# Substitutions in a minibinder for O-methyltransferase 3

The target is O-methyltransferase 3 from asterids, or possibly one domain of it.

Target sequence: MIKQEPSFELLEAEAHIWNQVFIYINSMSLKCVTELGIPEIIHKHGRPMTLTELVDALSGVDIAKADRVCRLMRTVVHSGFFVLEKIESSDDQGYSLTPASRL

Starting binder sequence: DKKEFKNIREYLRDALFVLEMASSSEDEDDGPSSKQIKKFKKILRAALYSKDPKPGLSKAAKRFGF

Computed backbone of the complex, before any changes:
């Protein structure tokens, strides 16, 4: 096949590869949060849990820096395992489990 | 309401970070997941450092909420 502008078939093939990449990232991000115990931490918290509260609960873990936890949680919120909810009477937001992530 | 990521590149940076975390937490087993992680990290890096937009990436990103 001569290298030119992408054909419809090449575009669909690339899109399919990226779909597989995104599915894999969703699975790996869920694995990471589960290994850290994050679903249990949030479940026991009983309310939407802010990033600061989550980082504090993870103190003593190598990745317990706010930036690292923030990046991880953004991916699992995007994938639908967690949701970021507005906290009543505050401008803050907190993480909650979705039904898909309950054990 | 508000999107978690502004654009697909922001997501790809965080995804690469997640794969870095996953590979450092893997056992030293030379299993299929270790090889697959290395493959996907390479794909993500290529997309992040490319000057040309990837039309197939843009198409897939719409399905993922971008």
């Amino acid at each position: 096949m001569i290298k030119q502008e992408p054909s419809f078939e090449l575009l669909e093939a690339e899109a399919h590869i990226w779909n597989q990449v995104f599915i894999y990232i969703n699975s790996m991000s869920l694995k990471c949060v589960t290994e850290l115990g994050i679903p249990e931490i949030i479940h026991k918290h009983g309310r939407p849990m802010t990033l600061t509260e989550l980082v504090d609960a993870l103190s003593g873990v190598d990745i317990a820096k706010a930036d690292r936890v923030c990046r991880l949680m953004r991916t699992v919120v995007h994938s639908g395992f967690f949701v970021l909810e507005k906290i009543e009477s505050s401008d803050d937001q907190g993480y909650s489990l979705t039904p898909a992530s309950r054990l | 309401d508000k999107k978690e990521f502004k654009n697909i590149r922001e997501y790809l940076r965080d995804a690469l970070f997640v794969l870095e975390m996953a590979s450092s937490s893997e056992d030293e087993d030379d299993g299929p997941s270790s090889k697959q992680i290395k493959k996907f990290k390479k794909i993500l890096r290529a997309a992040l450092y490319s000057k040309d937009p990837k039309p197939g990436l843009s198409k897939a990103a719409k399905r993922f909420g971008f």

All structures and changes in binding described here are computational predictions, not measurements.

## 1. Phe5→Met and Leu44→Arg

The variant combining Phe5→Met and Leu44→Arg is a much poorer predicted binder than its parent, the starting design. In the parent, Phe5 lies against target Arg74, Thr75 and His78, while Leu44 in helix 2 meets target Trp18 and Ile25. The variant cannot be placed reliably on the target. Burying a charge at position 44 is a plausible cause, but either substitution could be responsible.

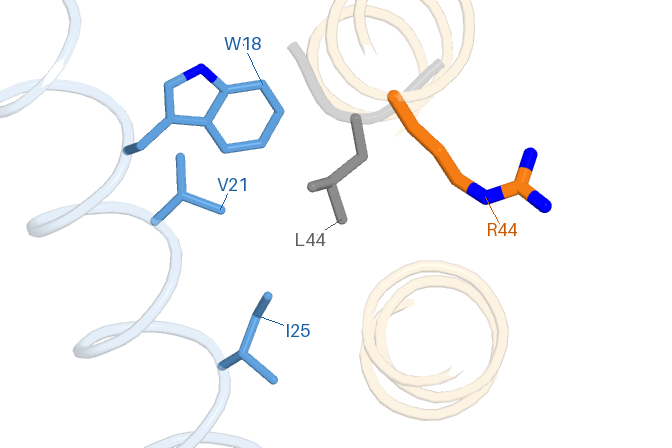
Leu44→Arg, with the old side chain in gray, the new one in orange, and target Trp18, Val21 and Ile25 in blue. In every panel, a dashed line is a polar contact in that particular model; the text counts only contacts that most of the models share.

## 2. Tyr11→Leu and Val18→His

Together, Tyr11→Leu and Val18→His are strongly disfavored by the calculation. Both lie in helix 1, where Tyr11 contacts target Phe22, Ile25 and His78, and Val18 contacts target Met28, Ser29 and Thr75. No dependable binding arrangement emerges. Leucine may cover less surface than tyrosine, and histidine may be too large and polar to replace valine.

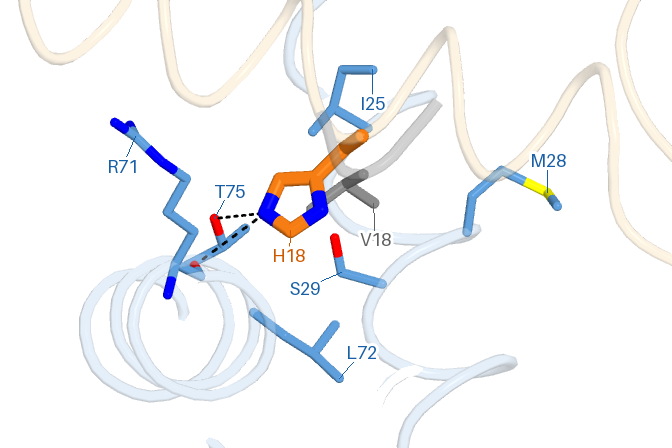
Val18→His among target Met28, Ser29, Leu72 and Thr75.

## 3. Ala15→Lys

Ala15→Lys is predicted to be deleterious. The helix 1 alanine touches target Ile25; lysine also reaches target Phe22 and Thr75 and hydrogen-bonds to Asn26. However, binder Glu10 loses its salt bridge to target Arg74, and other contacts rearrange. Accommodating the longer side chain apparently costs more than it returns.

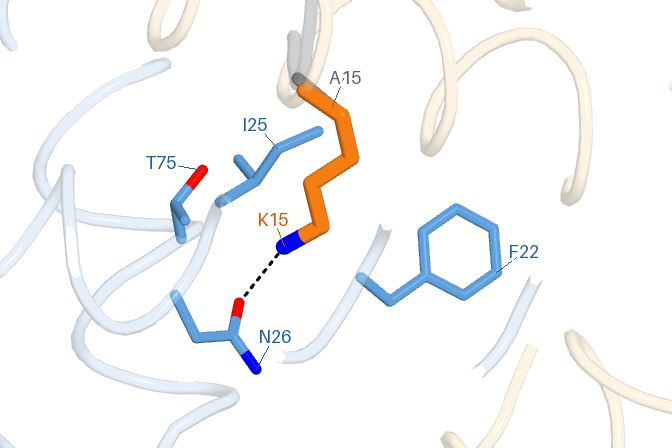
Ala15→Lys with target Phe22, Ile25, Asn26 and Thr75.

## 4. Phe5→Glu and Asp14→Trp

Pairing Phe5→Glu with Asp14→Trp gives a much poorer predicted binder. The parent's Asp14 forms salt bridges with target Arg71 and Arg74, which tryptophan cannot do, and glutamate removes the ring that rests on target His78. The modelled complex is too uncertain to show which loss matters more.

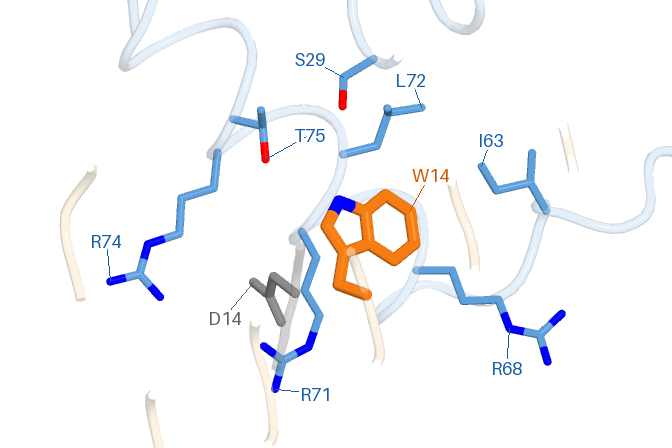
Asp14→Trp near target Arg68, Arg71 and Arg74.

## 5. Tyr11→Asn

The calculation strongly disfavors Tyr11→Asn. This substitution alone leaves the binder without a credible placement. Both variants lacking Tyr11 fare badly, suggesting that target Phe22, Ile25 and His78 need a broad aromatic partner.

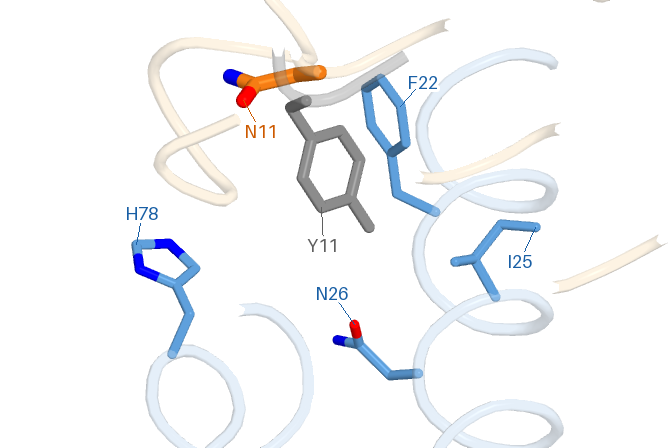
Tyr11→Asn beside target Phe22, Ile25, Asn26 and His78.

## 6. Glu4→Met

Glu4→Met is predicted to be neutral, and the parent is retained. This loop glutamate only grazes target Arg74, Val77 and Leu84, and methionine finds no lasting partner. A hydrophobic side chain generally offers little unless it becomes buried.

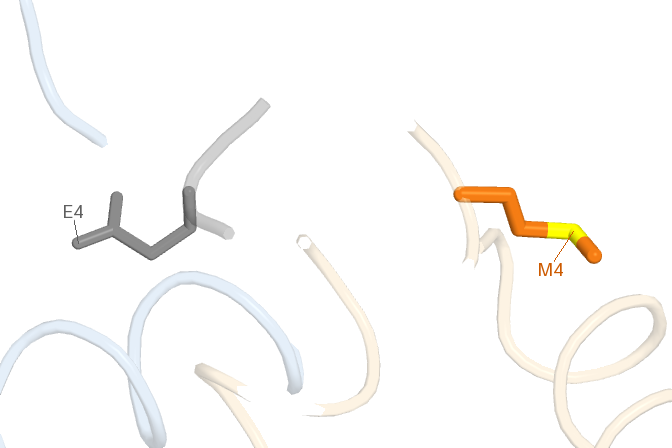
Glu4→Met, with the parent superimposed on the variant.

## 7. Phe17→Trp and Ser33→Thr

With Phe17→Trp and Ser33→Thr, predicted binding is essentially unchanged, so neither is kept. Phe17 lies along target Arg68 and Arg71, whereas tryptophan keeps only Arg71. Binder residue 33 skims target Tyr24 in either form. The larger ring appears to find no additional surface to cover.

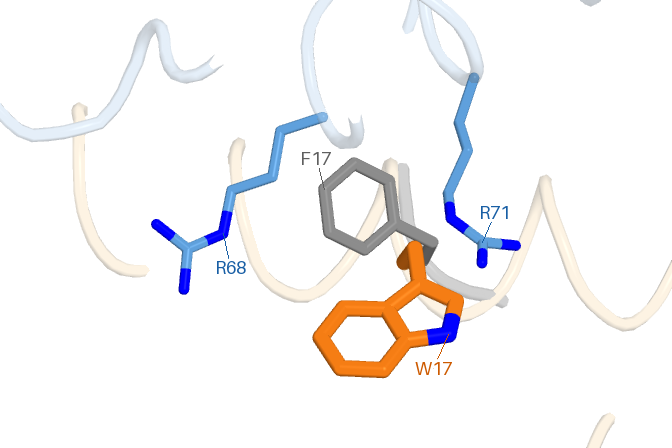
Phe17→Trp beside target Arg68 and Arg71.

## 8. Phe17→Val and Gln36→Arg

With Phe17→Val and Gln36→Arg, the variant is a better predicted binder and becomes the parent. Valine preserves the contacts with target Arg68 and Arg71, and arginine, like glutamine, rests on target Tyr24. Nearby, binder Met21 exchanges target Ile63 for Arg68 and Leu72. A smaller residue 17 may permit this repacking, but the gain cannot be assigned to either substitution alone.

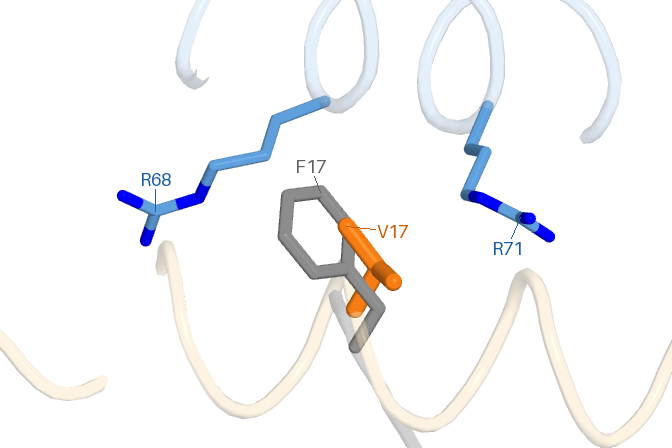
Phe17→Val beside target Arg68 and Arg71.

## 9. Met21→Lys and Arg36→Trp

The combination of Met21→Lys and Arg36→Trp is predicted to be highly deleterious. Met21 contacts target Arg68 and Leu72, and Arg36 contacts target Tyr24, but neither replacement engages the target consistently. Lysine may be repelled by the target arginine, and tryptophan may fit poorly where more flexible side chains serve.

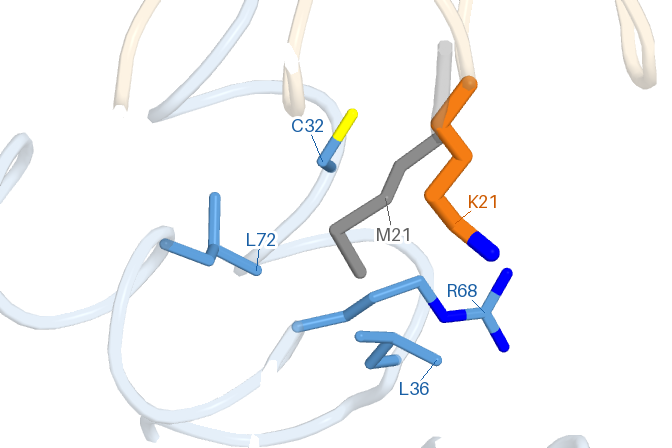
Met21→Lys with target Cys32, Leu36, Arg68 and Leu72.

## 10. Asp1→Ser

Asp1→Ser is favored by the calculation and is carried forward. Neither terminal residue makes a persistent contact with the target. Elsewhere, binder Glu4 gains a backbone hydrogen bond to target Arg74, and binder Tyr11 regains its contact with target His78. The effect seems indirect, perhaps arising from how the N-terminal loop settles.

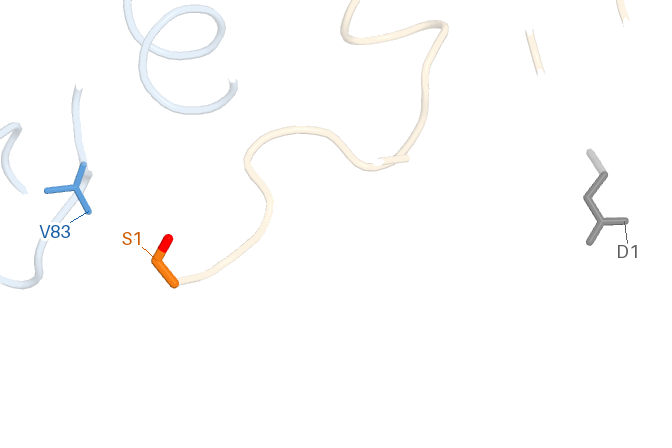
Asp1→Ser near target Val83, with the parent superimposed on the variant.

## 11. Ala15→Val

Ala15→Val yields a much poorer predicted binder. Valine still touches target Ile25, but despite some new packing along helix 1, binder Glu4 and Phe5 lose contacts with target Arg74. Both larger residues tried here are disfavored, suggesting limited room. Valine may fare worse because it branches next to the backbone, whereas lysine can bend away.

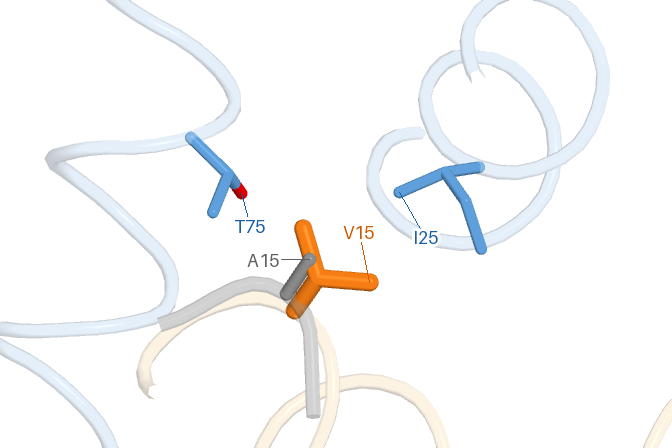
Ala15→Val with target Ile25 and Thr75.

## 12. Ser25→Met

Ser25→Met is predicted to be beneficial, and this variant becomes the parent. At the end of helix 1, serine scarcely reaches target Glu35. Methionine lies against target Cys32, Glu35, Leu36 and Ile63. Its long, flexible side chain probably fills a largely nonpolar patch that serine leaves uncovered.

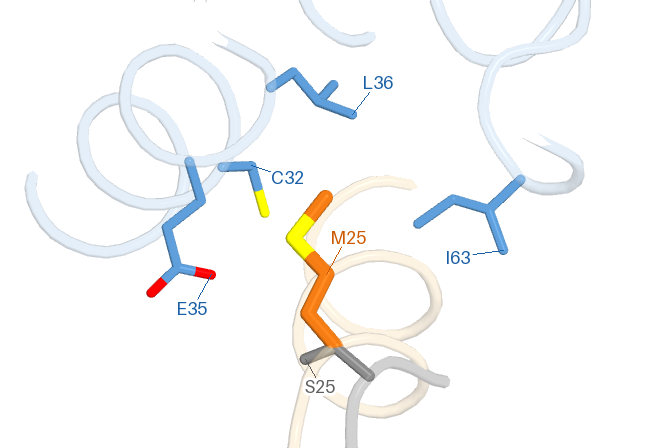
Ser25→Met among target Cys32, Glu35, Leu36 and Ile63.

## 13. Ile37→Phe

Ile37→Phe is heavily disfavored by the calculation. The helix 2 isoleucine sits against target Met28, whereas phenylalanine only brushes target Tyr24. Binder Val18 and Ala22 take up contact with Met28, and the N-terminal loop loses contacts with target Arg74 and Val77. A poorly fitting ring may thus disturb distant parts of the interface.

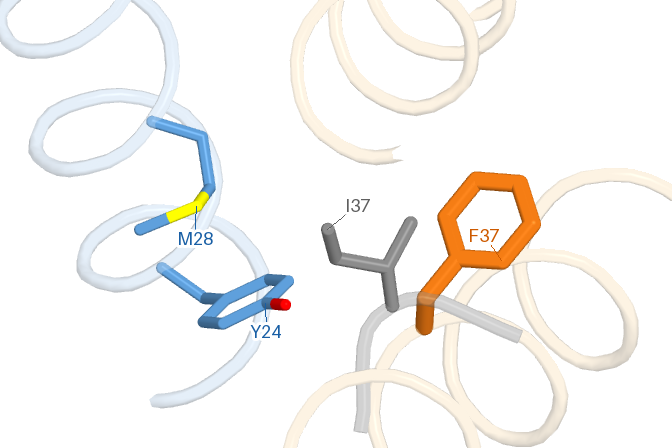
Ile37→Phe beside target Tyr24 and Met28.

## 14. Ile43→Glu

The Ile43→Glu variant is a poorer predicted binder. Isoleucine in helix 2 covers part of target Trp18, which glutamate hardly contacts. The likely cost is lost hydrophobic packing, since a carboxylate is a poor partner for the face of an indole ring.

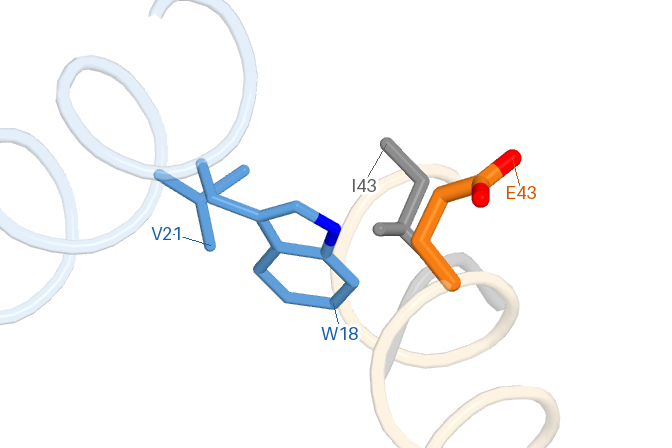
Ile43→Glu beside target Trp18 and Val21.

## 15. Pro55→Arg and Leu57→Ala

Introducing Pro55→Arg and Leu57→Ala into helix 3 is predicted to be deleterious. Arginine trades proline's packing against target Leu11 for a salt bridge with target Glu14. Alanine keeps leucine's contact with target Trp18 but loses Phe22, and the binder's N-terminal loop also sheds contacts. The new charge pair apparently fails to compensate, although the substitutions are not tested separately.

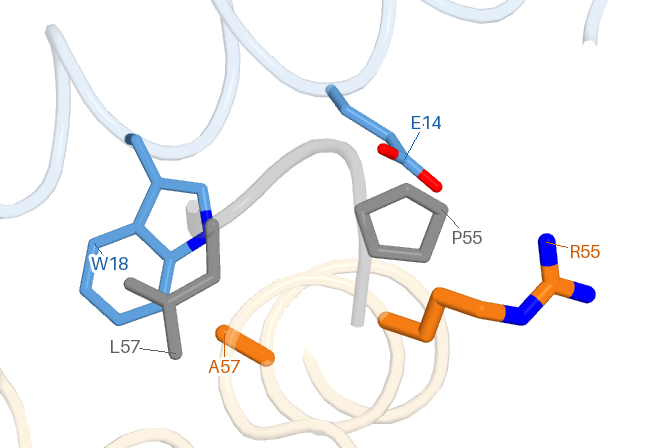
Pro55→Arg and Leu57→Ala near target Glu14 and Trp18, with the parent superimposed on the variant.

## 16. Ser24→Glu

The calculation is indifferent to Ser24→Glu, so the parent stands. Both residues touch target Ile63, and glutamate adds a salt bridge to target Arg68. The attraction may be offset by the cost of desolvating the charges and ordering the side chains.

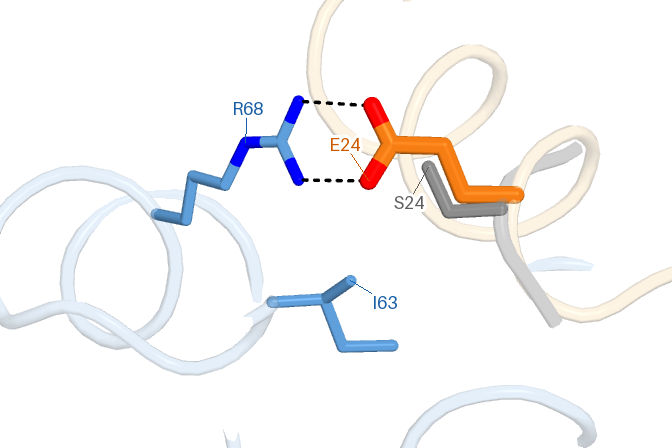
Ser24→Glu with target Ile63 and Arg68.

## 17. Lys59→Arg

Lys59→Arg produces a poorer predicted binder. The helix 3 lysine lies across target Leu11 and Ala15 and forms a salt bridge with target Glu12. Arginine maintains none of these, and the binder shifts, losing loop contacts with target Arg74 and Val77. Because charge is conserved, side-chain shape probably matters here.

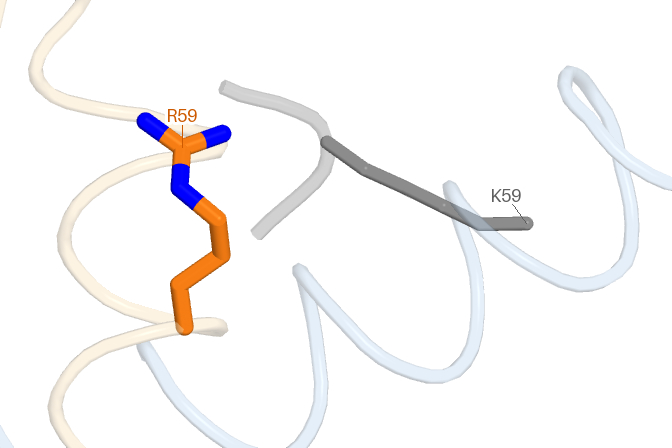
Lys59→Arg, with the parent superimposed on the variant.

## The resulting design

The best design is variant 12, which carries Asp1→Ser, Phe17→Val, Ser25→Met and Gln36→Arg. It is a much better predicted binder than the starting design, and its interface is modelled with confidence.

Final binder sequence: SKKEFKNIREYLRDALVVLEMASSMEDEDDGPSSKRIKKFKKILRAALYSKDPKPGLSKAAKRFGF

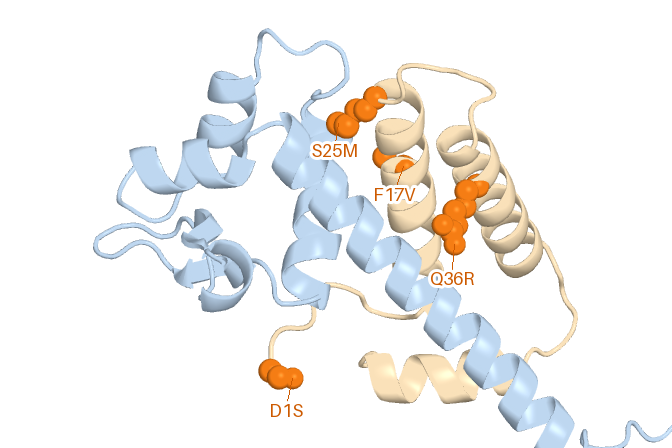
The final complex, with the target in pale blue, the binder in pale orange and the substituted side chains as orange spheres.

The predictions favor a hydrophobic core on the target's helices. In binder helix 1, this means aromatic Tyr11 against target Phe22, Ile25 and His78, small Ala15 against target Ile25, and a long nonpolar residue at 25 reaching target Cys32, Leu36 and Ile63. In helix 2, aliphatic Ile37 and Ile43 suit target Met28 and Trp18, respectively. Binder Phe5, Val18, Met21, Leu44 and Leu57 also appear worth keeping, although that evidence comes from paired substitutions.

Around this core, the favored design pairs binder Asp14 with target Arg71 and Arg74, and binder Lys59 with target Glu12. Binder Val17 and Arg36 are favored together, and Ser1 seems to help indirectly. The calculations argue against enlarging residue 15, placing phenylalanine at 37, exchanging Lys59 for arginine, or putting charges into nonpolar contacts. An added salt bridge does not by itself ensure better predicted binding.